Scientist: What surface of the target does the binder cover?

Colleague: The target is an archaeal nucleotidyltransferase domain-containing protein. The binder lies across a strand edge and neighbouring helices, where hydrophobic patches sit beside acidic and basic side chains. No experiment supports the structures or binding outcomes here; all are predictions.

Scientist: The target sequence is: MSFRLEAESFLRALLDVIIETYSGKVTVILFGGRARGTSSDSGDFDVMVILKSVVDPIEEAVKIRRKLHGKRFPLDIVVVERKDLESLLIRKMLEHHKILYDGLKLEEVLKRQVF

The starting minibinder, 94 residues long, is: MSRPRPRTKEELLRAVDEALRENAGRSREALEEAVAEVFLGLFRVVKERLRELGERAPANRALAYVRLKEIGDAELRRLIEERLGPDGWERFFR

Computed backbone of the complex, before any changes:
């Protein structure tokens, strides 16, 4: 199987896990090199998981990884809450992004906060 | 001129101070952009270090972001707020 097909399959599995974990109350965004088109097919997936509120973003990222059951693909998960989209660091990370799933209805917010 | 990525607290403080001084007299947005680039450099160092140590990636960039947001070194916060105003720190993490 080509590395591109493996990457696409991994991303779909990741997205299914995230949507199930949060019962669709989540927005999932691809950012970084793959969203910019500058990364190789073997480069990391940079994925942002946006929730209405977050108690422990590290534990949420761990929960998602555990549900992948050891599927191995380079992955960087950043879990944030909706109000973090106002932060300069998050806006800088999202300069180039692709919305993979928009359960929180954030598409218009994301357009206004990214050049 | 590219700036070395900070690997220690002292290097981070110096990099932020240099970014603010190099952009003195420019807009608030230019200062914020320069400091944001320093923080993003730190996040890349954390990610690379975890990979070198063979640790699983769940503690990579999310960990660095949370630590900066929640802990915020008092010296670093004062440095930023002195140049960017009392909301200067908060705007990076709000």
């Amino acid at each position: 199987m080509s590395f591109r097909l493996e990457a696409e399959s991994f991303l779909r599995a990741l997205l299914d896990v995230i949507i199930e974990t949060y019962s669709g109350k989540v927005t999932v965004i691809l950012f970084g090199g793959r969203a910019r088109g500058t990364s190789s097919d073997s480069g990391d997936f940079d994925v942002m998981v946006i929730l209405k509120s977050v108690v422990d973003p590290i534990e949420e990222a761990v929960k998602i990884r555990r549900k992948l059951h050891g599927k191995r693909f380079p992955l960087d998960i950043v879990v944030v809450e909706r109000k973090d989209l106002e932060s300069l660091l998050i806006r800088k990370m999202l300069e180039h992004h692709k919305i993979l799933y928009d359960g929180l209805k954030l598409e218009e917010v994301l357009k206004r906060q990214v050049f | 001129m590219s700036r070395p990525r900070p690997r220690t607290k002292e290097e981070l403080l110096r990099a932020v101070d240099e970014a603010l001084r190099e952009n003195a007299g420019r807009s608030r947005e230019a200062l914020e952009e320069a400091v944001a680039e320093v923080f993003l450099g730190l996040f890349r160092v954390v990610k690379e270090r975890l990979r070198e140590l063979g640790e699983r990636a769940p503690a990579n960039r999310a960990l660095a972001y949370v630590r900066l947001k929640e802990i915020g070194d008092a010296e670093l916060r004062r440095l930023i707020e002195e140049r960017l105003g009392p909301d200067g720190w908060e705007r990076f993490f709000r």

Round one edits the binder with Y65K. The tyrosine, in helix 3, rests against the target's I90. Is binding gained or reduced?

Colleague: Greatly reduced, in the prediction, and the binder has no reliable placement. Lysine probably makes a poor substitute because it brings a charge and a thin chain where a broad ring covers hydrophobic surface.

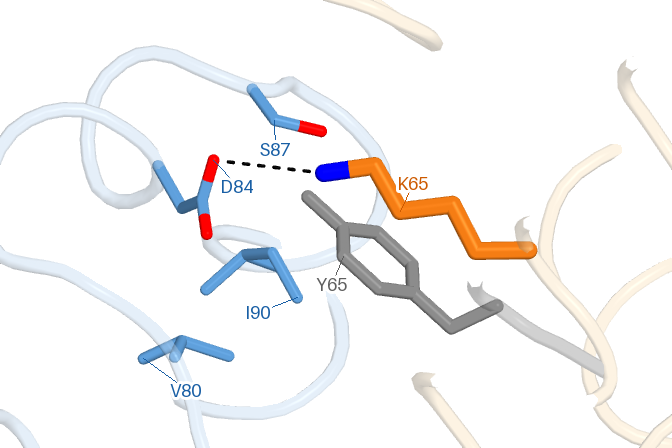
Y65K near the target's V80, D84, S87 and I90, with the old side chain gray, the new one orange and target residues blue. Each close-up shows one of several predicted models, with close polar atoms joined by dashes; the discussion ignores those that don't recur across predictions.

Scientist: The binder's R91, in helix 5, touches the target's L88, hydrogen-bonds to it backbone to backbone, and sits near the target's own R91. True or false: R91M would boost affinity.

Colleague: False; predicted affinity goes down, and the pose becomes uncertain. Removing a repulsion looks helpful, and methionine could keep a backbone bond, so the contacts don't explain this loss.

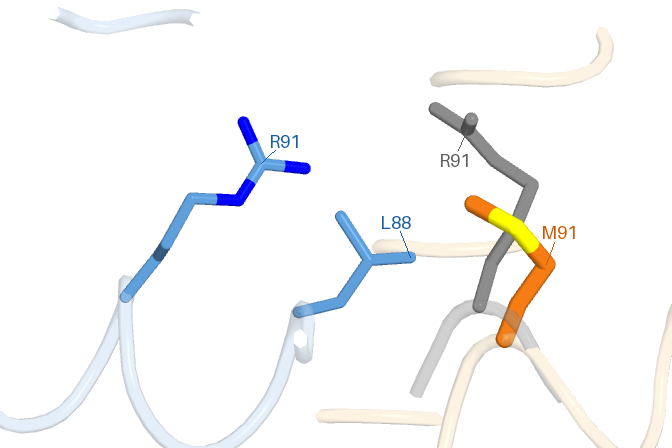
R91M beside the target's L88 and R91.

Scientist: E33, in binder helix 2, forms a salt bridge with the target's K92. F92, in helix 5, touches the target's L88 and L89, with backbone bonds to S87 and L89. With E33Y and F92M, would binding get stronger?

Colleague: No, it is predicted to weaken sharply, with no dependable pose. Losing the charge pair or the ring against the leucines could each be responsible.

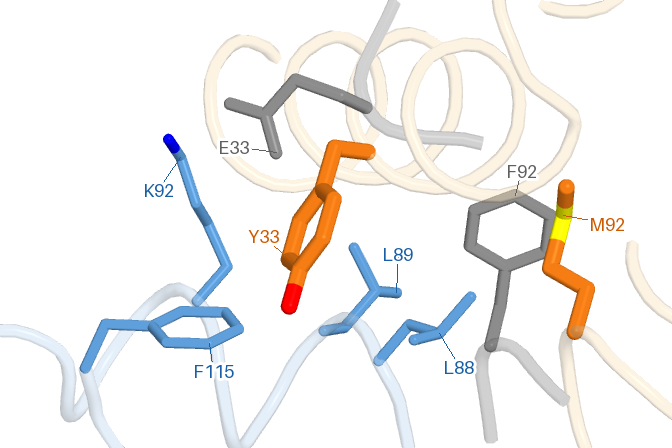
F92M and E33Y laid onto the earlier pose, with the target's L88, L89, K92 and F115.

Scientist: Round four combines E32H, F43E, R61K and R94K. On the target, E32 touches L88, F43 touches L89 and M93, and R94 only grazes the area around E86. R61 meets F31 and V78 and pairs with D46 and D76. Is this an upgrade?

Colleague: No, a large predicted downgrade, without a trustworthy pose. An acid facing hydrophobic residues is suspect, and lysine has less reach than arginine, but the effects can't be separated.

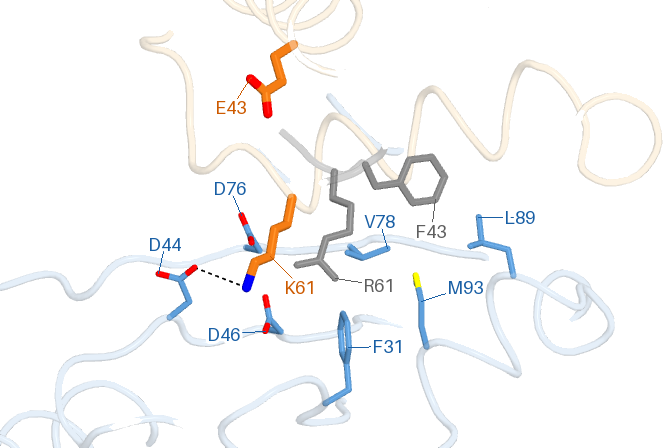
R61K and F43E with the target's F31, D46, D76, L89 and M93.

Scientist: Next come E32K, R61E, L63F and F92L. L63, in helix 3, contacts the target's I58; the others have the partners already described. Is binding gained or reduced?

Colleague: Heavily reduced, by prediction, and no placement is convincing. R61E would aim an acid at the target's D46 and D76, a plausible repulsion, though any of the other edits could contribute.

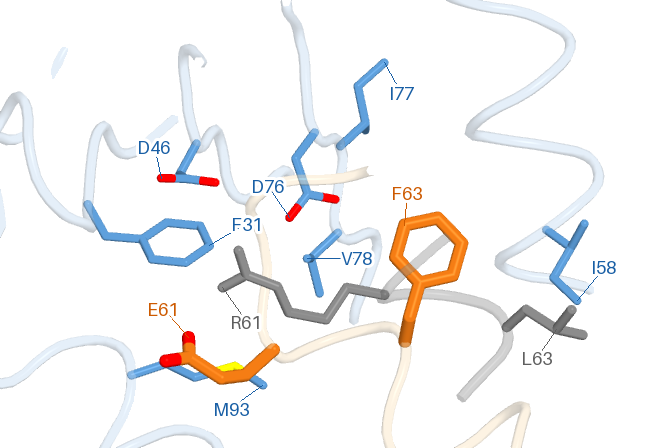
R61E and L63F laid onto the earlier pose, with the target's D46, I58, D76 and V78.

Scientist: Now F39E, K47R, Y65F and F93L. F39 and F93 both lean on the target's L89, Y65 on its I90, and K47 forms salt bridges with its D44 and D46. True or false: this set raises affinity.

Colleague: False; modelled affinity drops steeply, and the pose is unresolved. Most of these swaps are conservative, which makes F39E, a charge beside leucine, the natural suspect, although it isn't isolated.

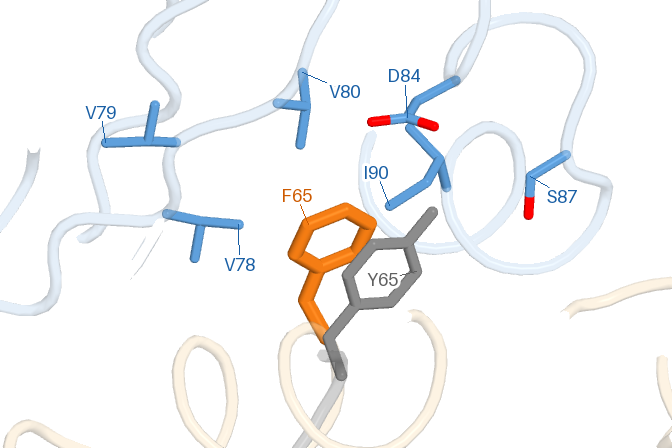
Y65F near the target's V78, V80, D84 and I90.

Scientist: Besides those salt bridges, K47 in helix 2 touches the target's D76. If the binder carried just K47F, would binding get stronger?

Colleague: No, it is expected to weaken, with no firm pose. Phenylalanine offers a cluster of aspartates neither charge nor hydrogen bonds, which probably accounts for the loss.

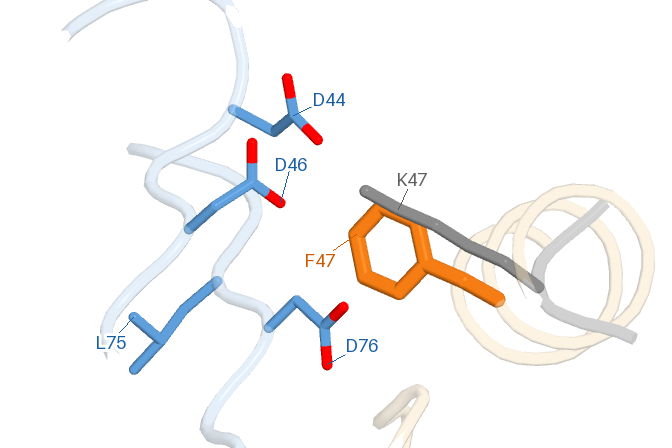
K47F with the target's D44, D46, L75 and D76.

Scientist: Round eight takes F43E alone, replacing the helix 2 ring that contacts the target's L89 and M93. Is it an upgrade?

Colleague: No, a predicted downgrade, again with an uncertain pose. Putting a carboxylate against hydrophobic side chains likely costs hydration and returns little. The loss is smaller than in round four, suggesting the accompanying edits matter there too.

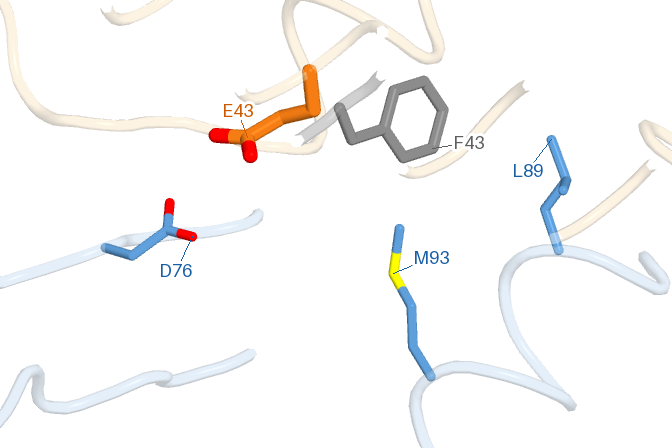
F43E with the target's D76, L89 and M93.

Scientist: D87, in binder helix 5, has no lasting contact with the target. Is binding gained or reduced with D87K?

Colleague: Neither; predicted binding is about unchanged. The lysine finds no partner either, which may be why reversing the charge matters so little. The binder's E32 loses touch with the target's L88, and the starting design remains the incumbent.

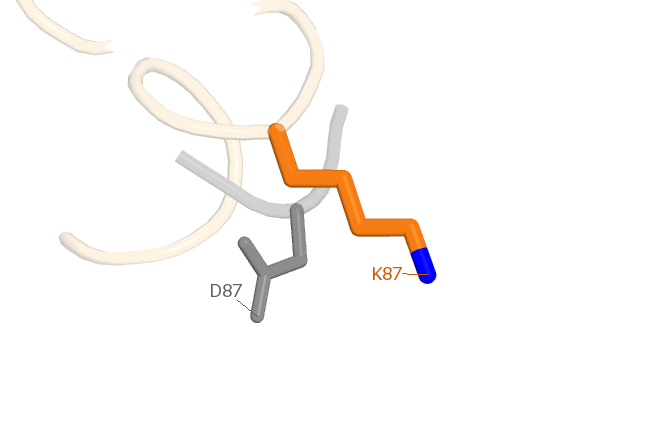
D87K, with no target residue close enough to be drawn.

Scientist: A57 lies in the loop before binder helix 3, and its backbone hydrogen-bonds to the target's R65. True or false: A57N would boost affinity.

Colleague: True, predicted affinity rises substantially, making this the new incumbent. Asparagine hydrogen-bonds to R65, and the pose shifts. The binder's R56 gains a backbone bond to that same arginine, and its R51 pairs with the target's D76. Meanwhile, its F39 and F43 leave the target's L89. The amide probably anchors the loop, though the wider rearrangement may supply some of the gain.

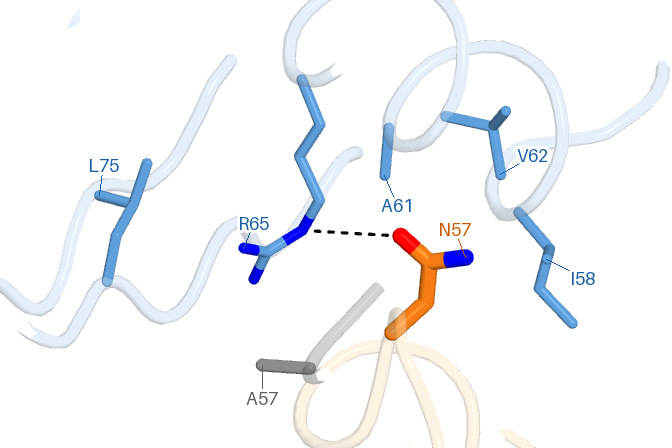
A57N with the target's I58, A61, V62 and R65.

Scientist: In this incumbent, R61 contacts the target's I58, and L63 its L89 and I90. With R61E and L63A, would binding get stronger?

Colleague: No, the prediction is much weaker. The pose moves again, leaving the glutamate near the target's D46 and D76 and the alanine against its I58. Repulsion and lost hydrophobic bulk are both reasonable explanations, and they come together here.

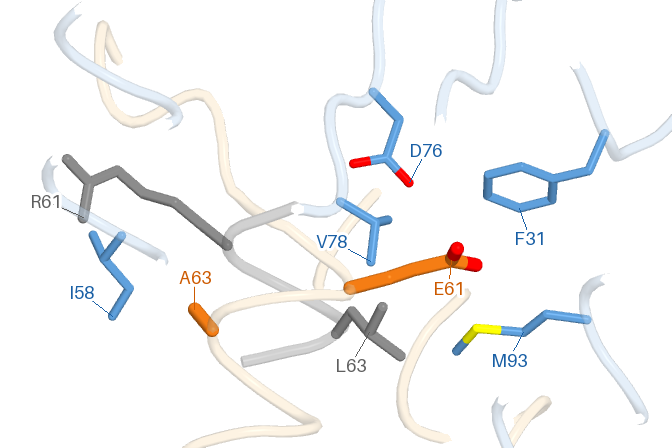
R61E and L63A, with the old binder laid onto the new pose, near the target's F31, I58, D76 and V78.

Scientist: Round twelve pairs D17E with N60Q. D17, in helix 1, has no stable target partner. N60, in helix 3, nestles against the target's P57, I58 and V78 and hydrogen-bonds to the backbone of V79. An upgrade?

Colleague: Yes, a predicted upgrade, and both edits enter the incumbent. Glutamine keeps the same partners, E17 stays clear of the target, and the binder's A36 now meets the target's F115. The longer amide may reach the strand more comfortably, but neither edit can claim the gain alone.

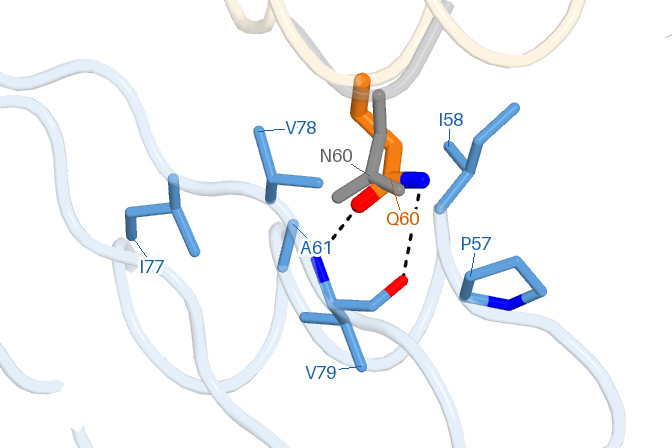
N60Q with the target's P57, I58, V78 and V79.

Scientist: Then Q60M and F92Y. Q60 holds the target's V79 backbone, while F92 touches its L88 and makes backbone bonds to its S87 and L89. Is binding gained or reduced?

Colleague: Strongly reduced, as modelled, with no credible pose. Methionine is about glutamine's size but can't replace its amide hydrogen bond. That is a likely cost, although the tyrosine's added hydroxyl might also fit badly.

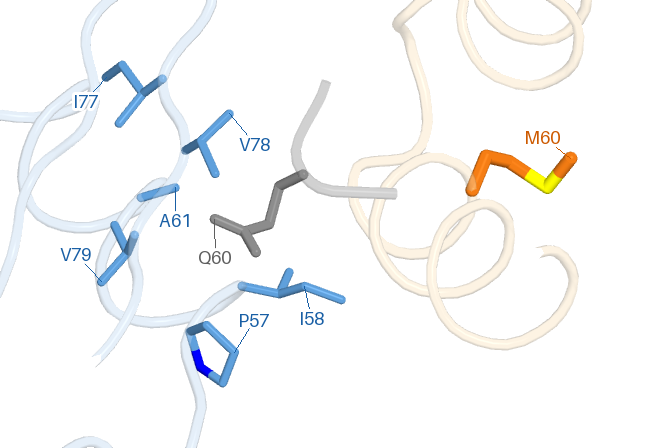
Q60M laid onto the earlier pose, with the target's P57, I58, V78 and V79.

Scientist: N57 hydrogen-bonds to the target's R65, and the binder's R91 still touches and backbone-bonds to the target's L88. True or false: N57E with R91Q raises affinity.

Colleague: False; computed affinity falls. The glutamate does form a salt bridge with R65, and the glutamine keeps its hold on L88. However, the binder's F92 loses its backbone bond to the target's L89, and F93 loses contact with that leucine. Loosening there may outweigh the new charge pair, whichever edit causes it.

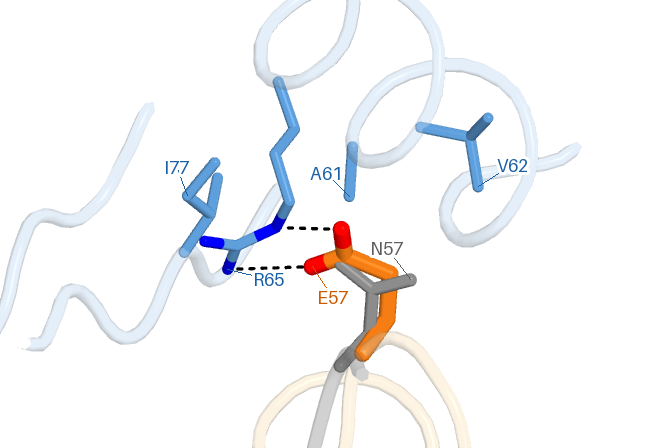
N57E with the target's A61, V62, R65 and I77.

Scientist: Now L40V, F43Y, L53S and D73S. In helix 2, L40 touches the target's K92 and F43 its M93. L53 and D73 have no consistent target contacts. Would binding get stronger?

Colleague: Yes, it is predicted to strengthen, and all four join the incumbent. Valine touches both K92 and M93, tyrosine stays on M93, and the serines remain out of contact. The binder's L63 also reaches the target's V78. A smaller residue at 40 might let the helix settle while the ring at 43 is preserved, but the credit belongs to the set.

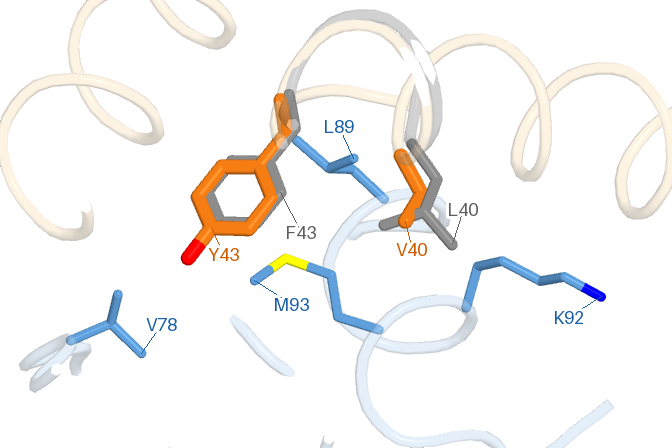
L40V and F43Y with the target's V78, L89, K92 and M93.

Scientist: E37, in binder helix 2, forms a salt bridge with the target's K92 but lies near its E95. A59, in helix 3, touches the target's D76. Is E37Q with A59K an upgrade?

Colleague: No, a predicted downgrade. Glutamine still touches K92 but gives up the salt bridge. The new lysine pairs with the target's D46 as the binder's K47 loses that pairing, and V40 slips off the target's M93. The lysine seems to displace an existing interaction, so its new contacts may add little.

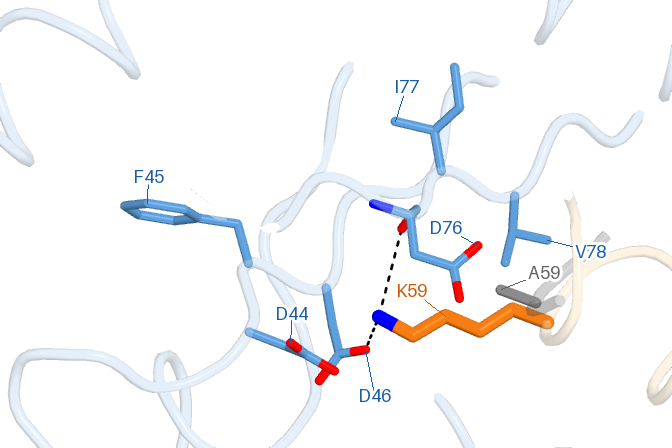
A59K with the target's D44, D46, D76 and V78.

Scientist: Take E32I, V40D, Q60V and R94D. On the target, E32 meets L88, V40 meets K92 and M93, Q60 bonds to V79, and R94 just brushes D84, E86 and S87. Is binding gained or reduced?

Colleague: Far reduced, in the prediction, and the placement is unreliable. Valine at 60 can't make the side-chain hydrogen bond, and the new aspartates would face a methionine and an acidic patch. Any of these could hurt.

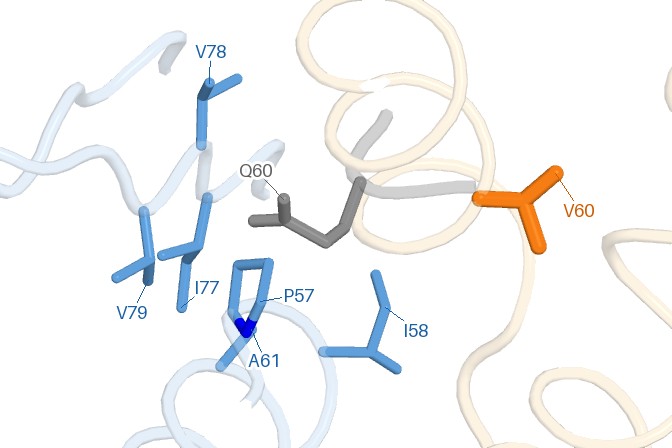
Q60V with the target's P57, I58, V78 and V79.

Scientist: Which design comes out best overall?

Colleague: The round fifteen incumbent, carrying D17E, L40V, F43Y, L53S, A57N, N60Q and D73S. It has a confidently modelled interface and is predicted to bind far better than the start.

Its sequence is: MSRPRPRTKEELLRAVEEALRENAGRSREALEEAVAEVFVGLYRVVKERLRESGERNPAQRALAYVRLKEIGSAELRRLIEERLGPDGWERFFR

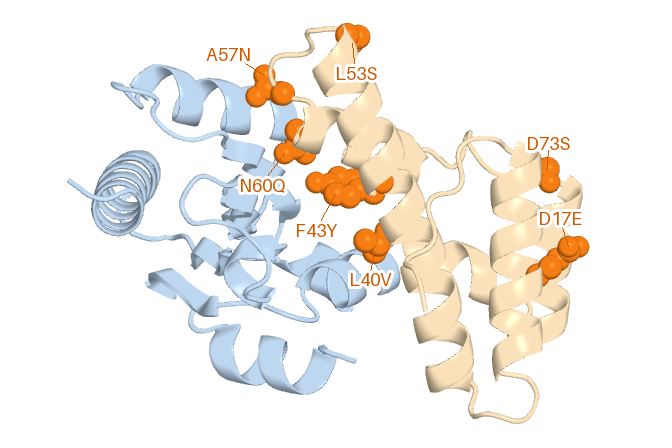
The whole final complex, with the target pale blue, the binder pale orange and side chains that differ from the start as orange spheres.

Scientist: So what does this target want from a binder?

Colleague: The predictions favor asparagine at binder position 57, bonding to the target's R65, the clearest gain from a single edit. They also favor an amide at 60 for the target's V79 backbone, though that evidence comes from combined edits.

On helix 2, they favor a positive residue at 47 facing the target's aspartates and an aromatic ring at 43 against its M93. The best design also has valine at 40, and glutamates at 33 and 37 pairing with the target's K92. Elsewhere, it keeps R61, L63 and Y65 in helix 3, while its R91, F92 and F93 hold the target's stretch from S87 to L89.

They disfavor an acid at 43, lysine at 65, phenylalanine at 47 and methionine at 91. Combinations that put an acid at 61 or remove the amide at 60 also fare badly. Finally, they argue against gaining a salt bridge at the expense of contacts already in place.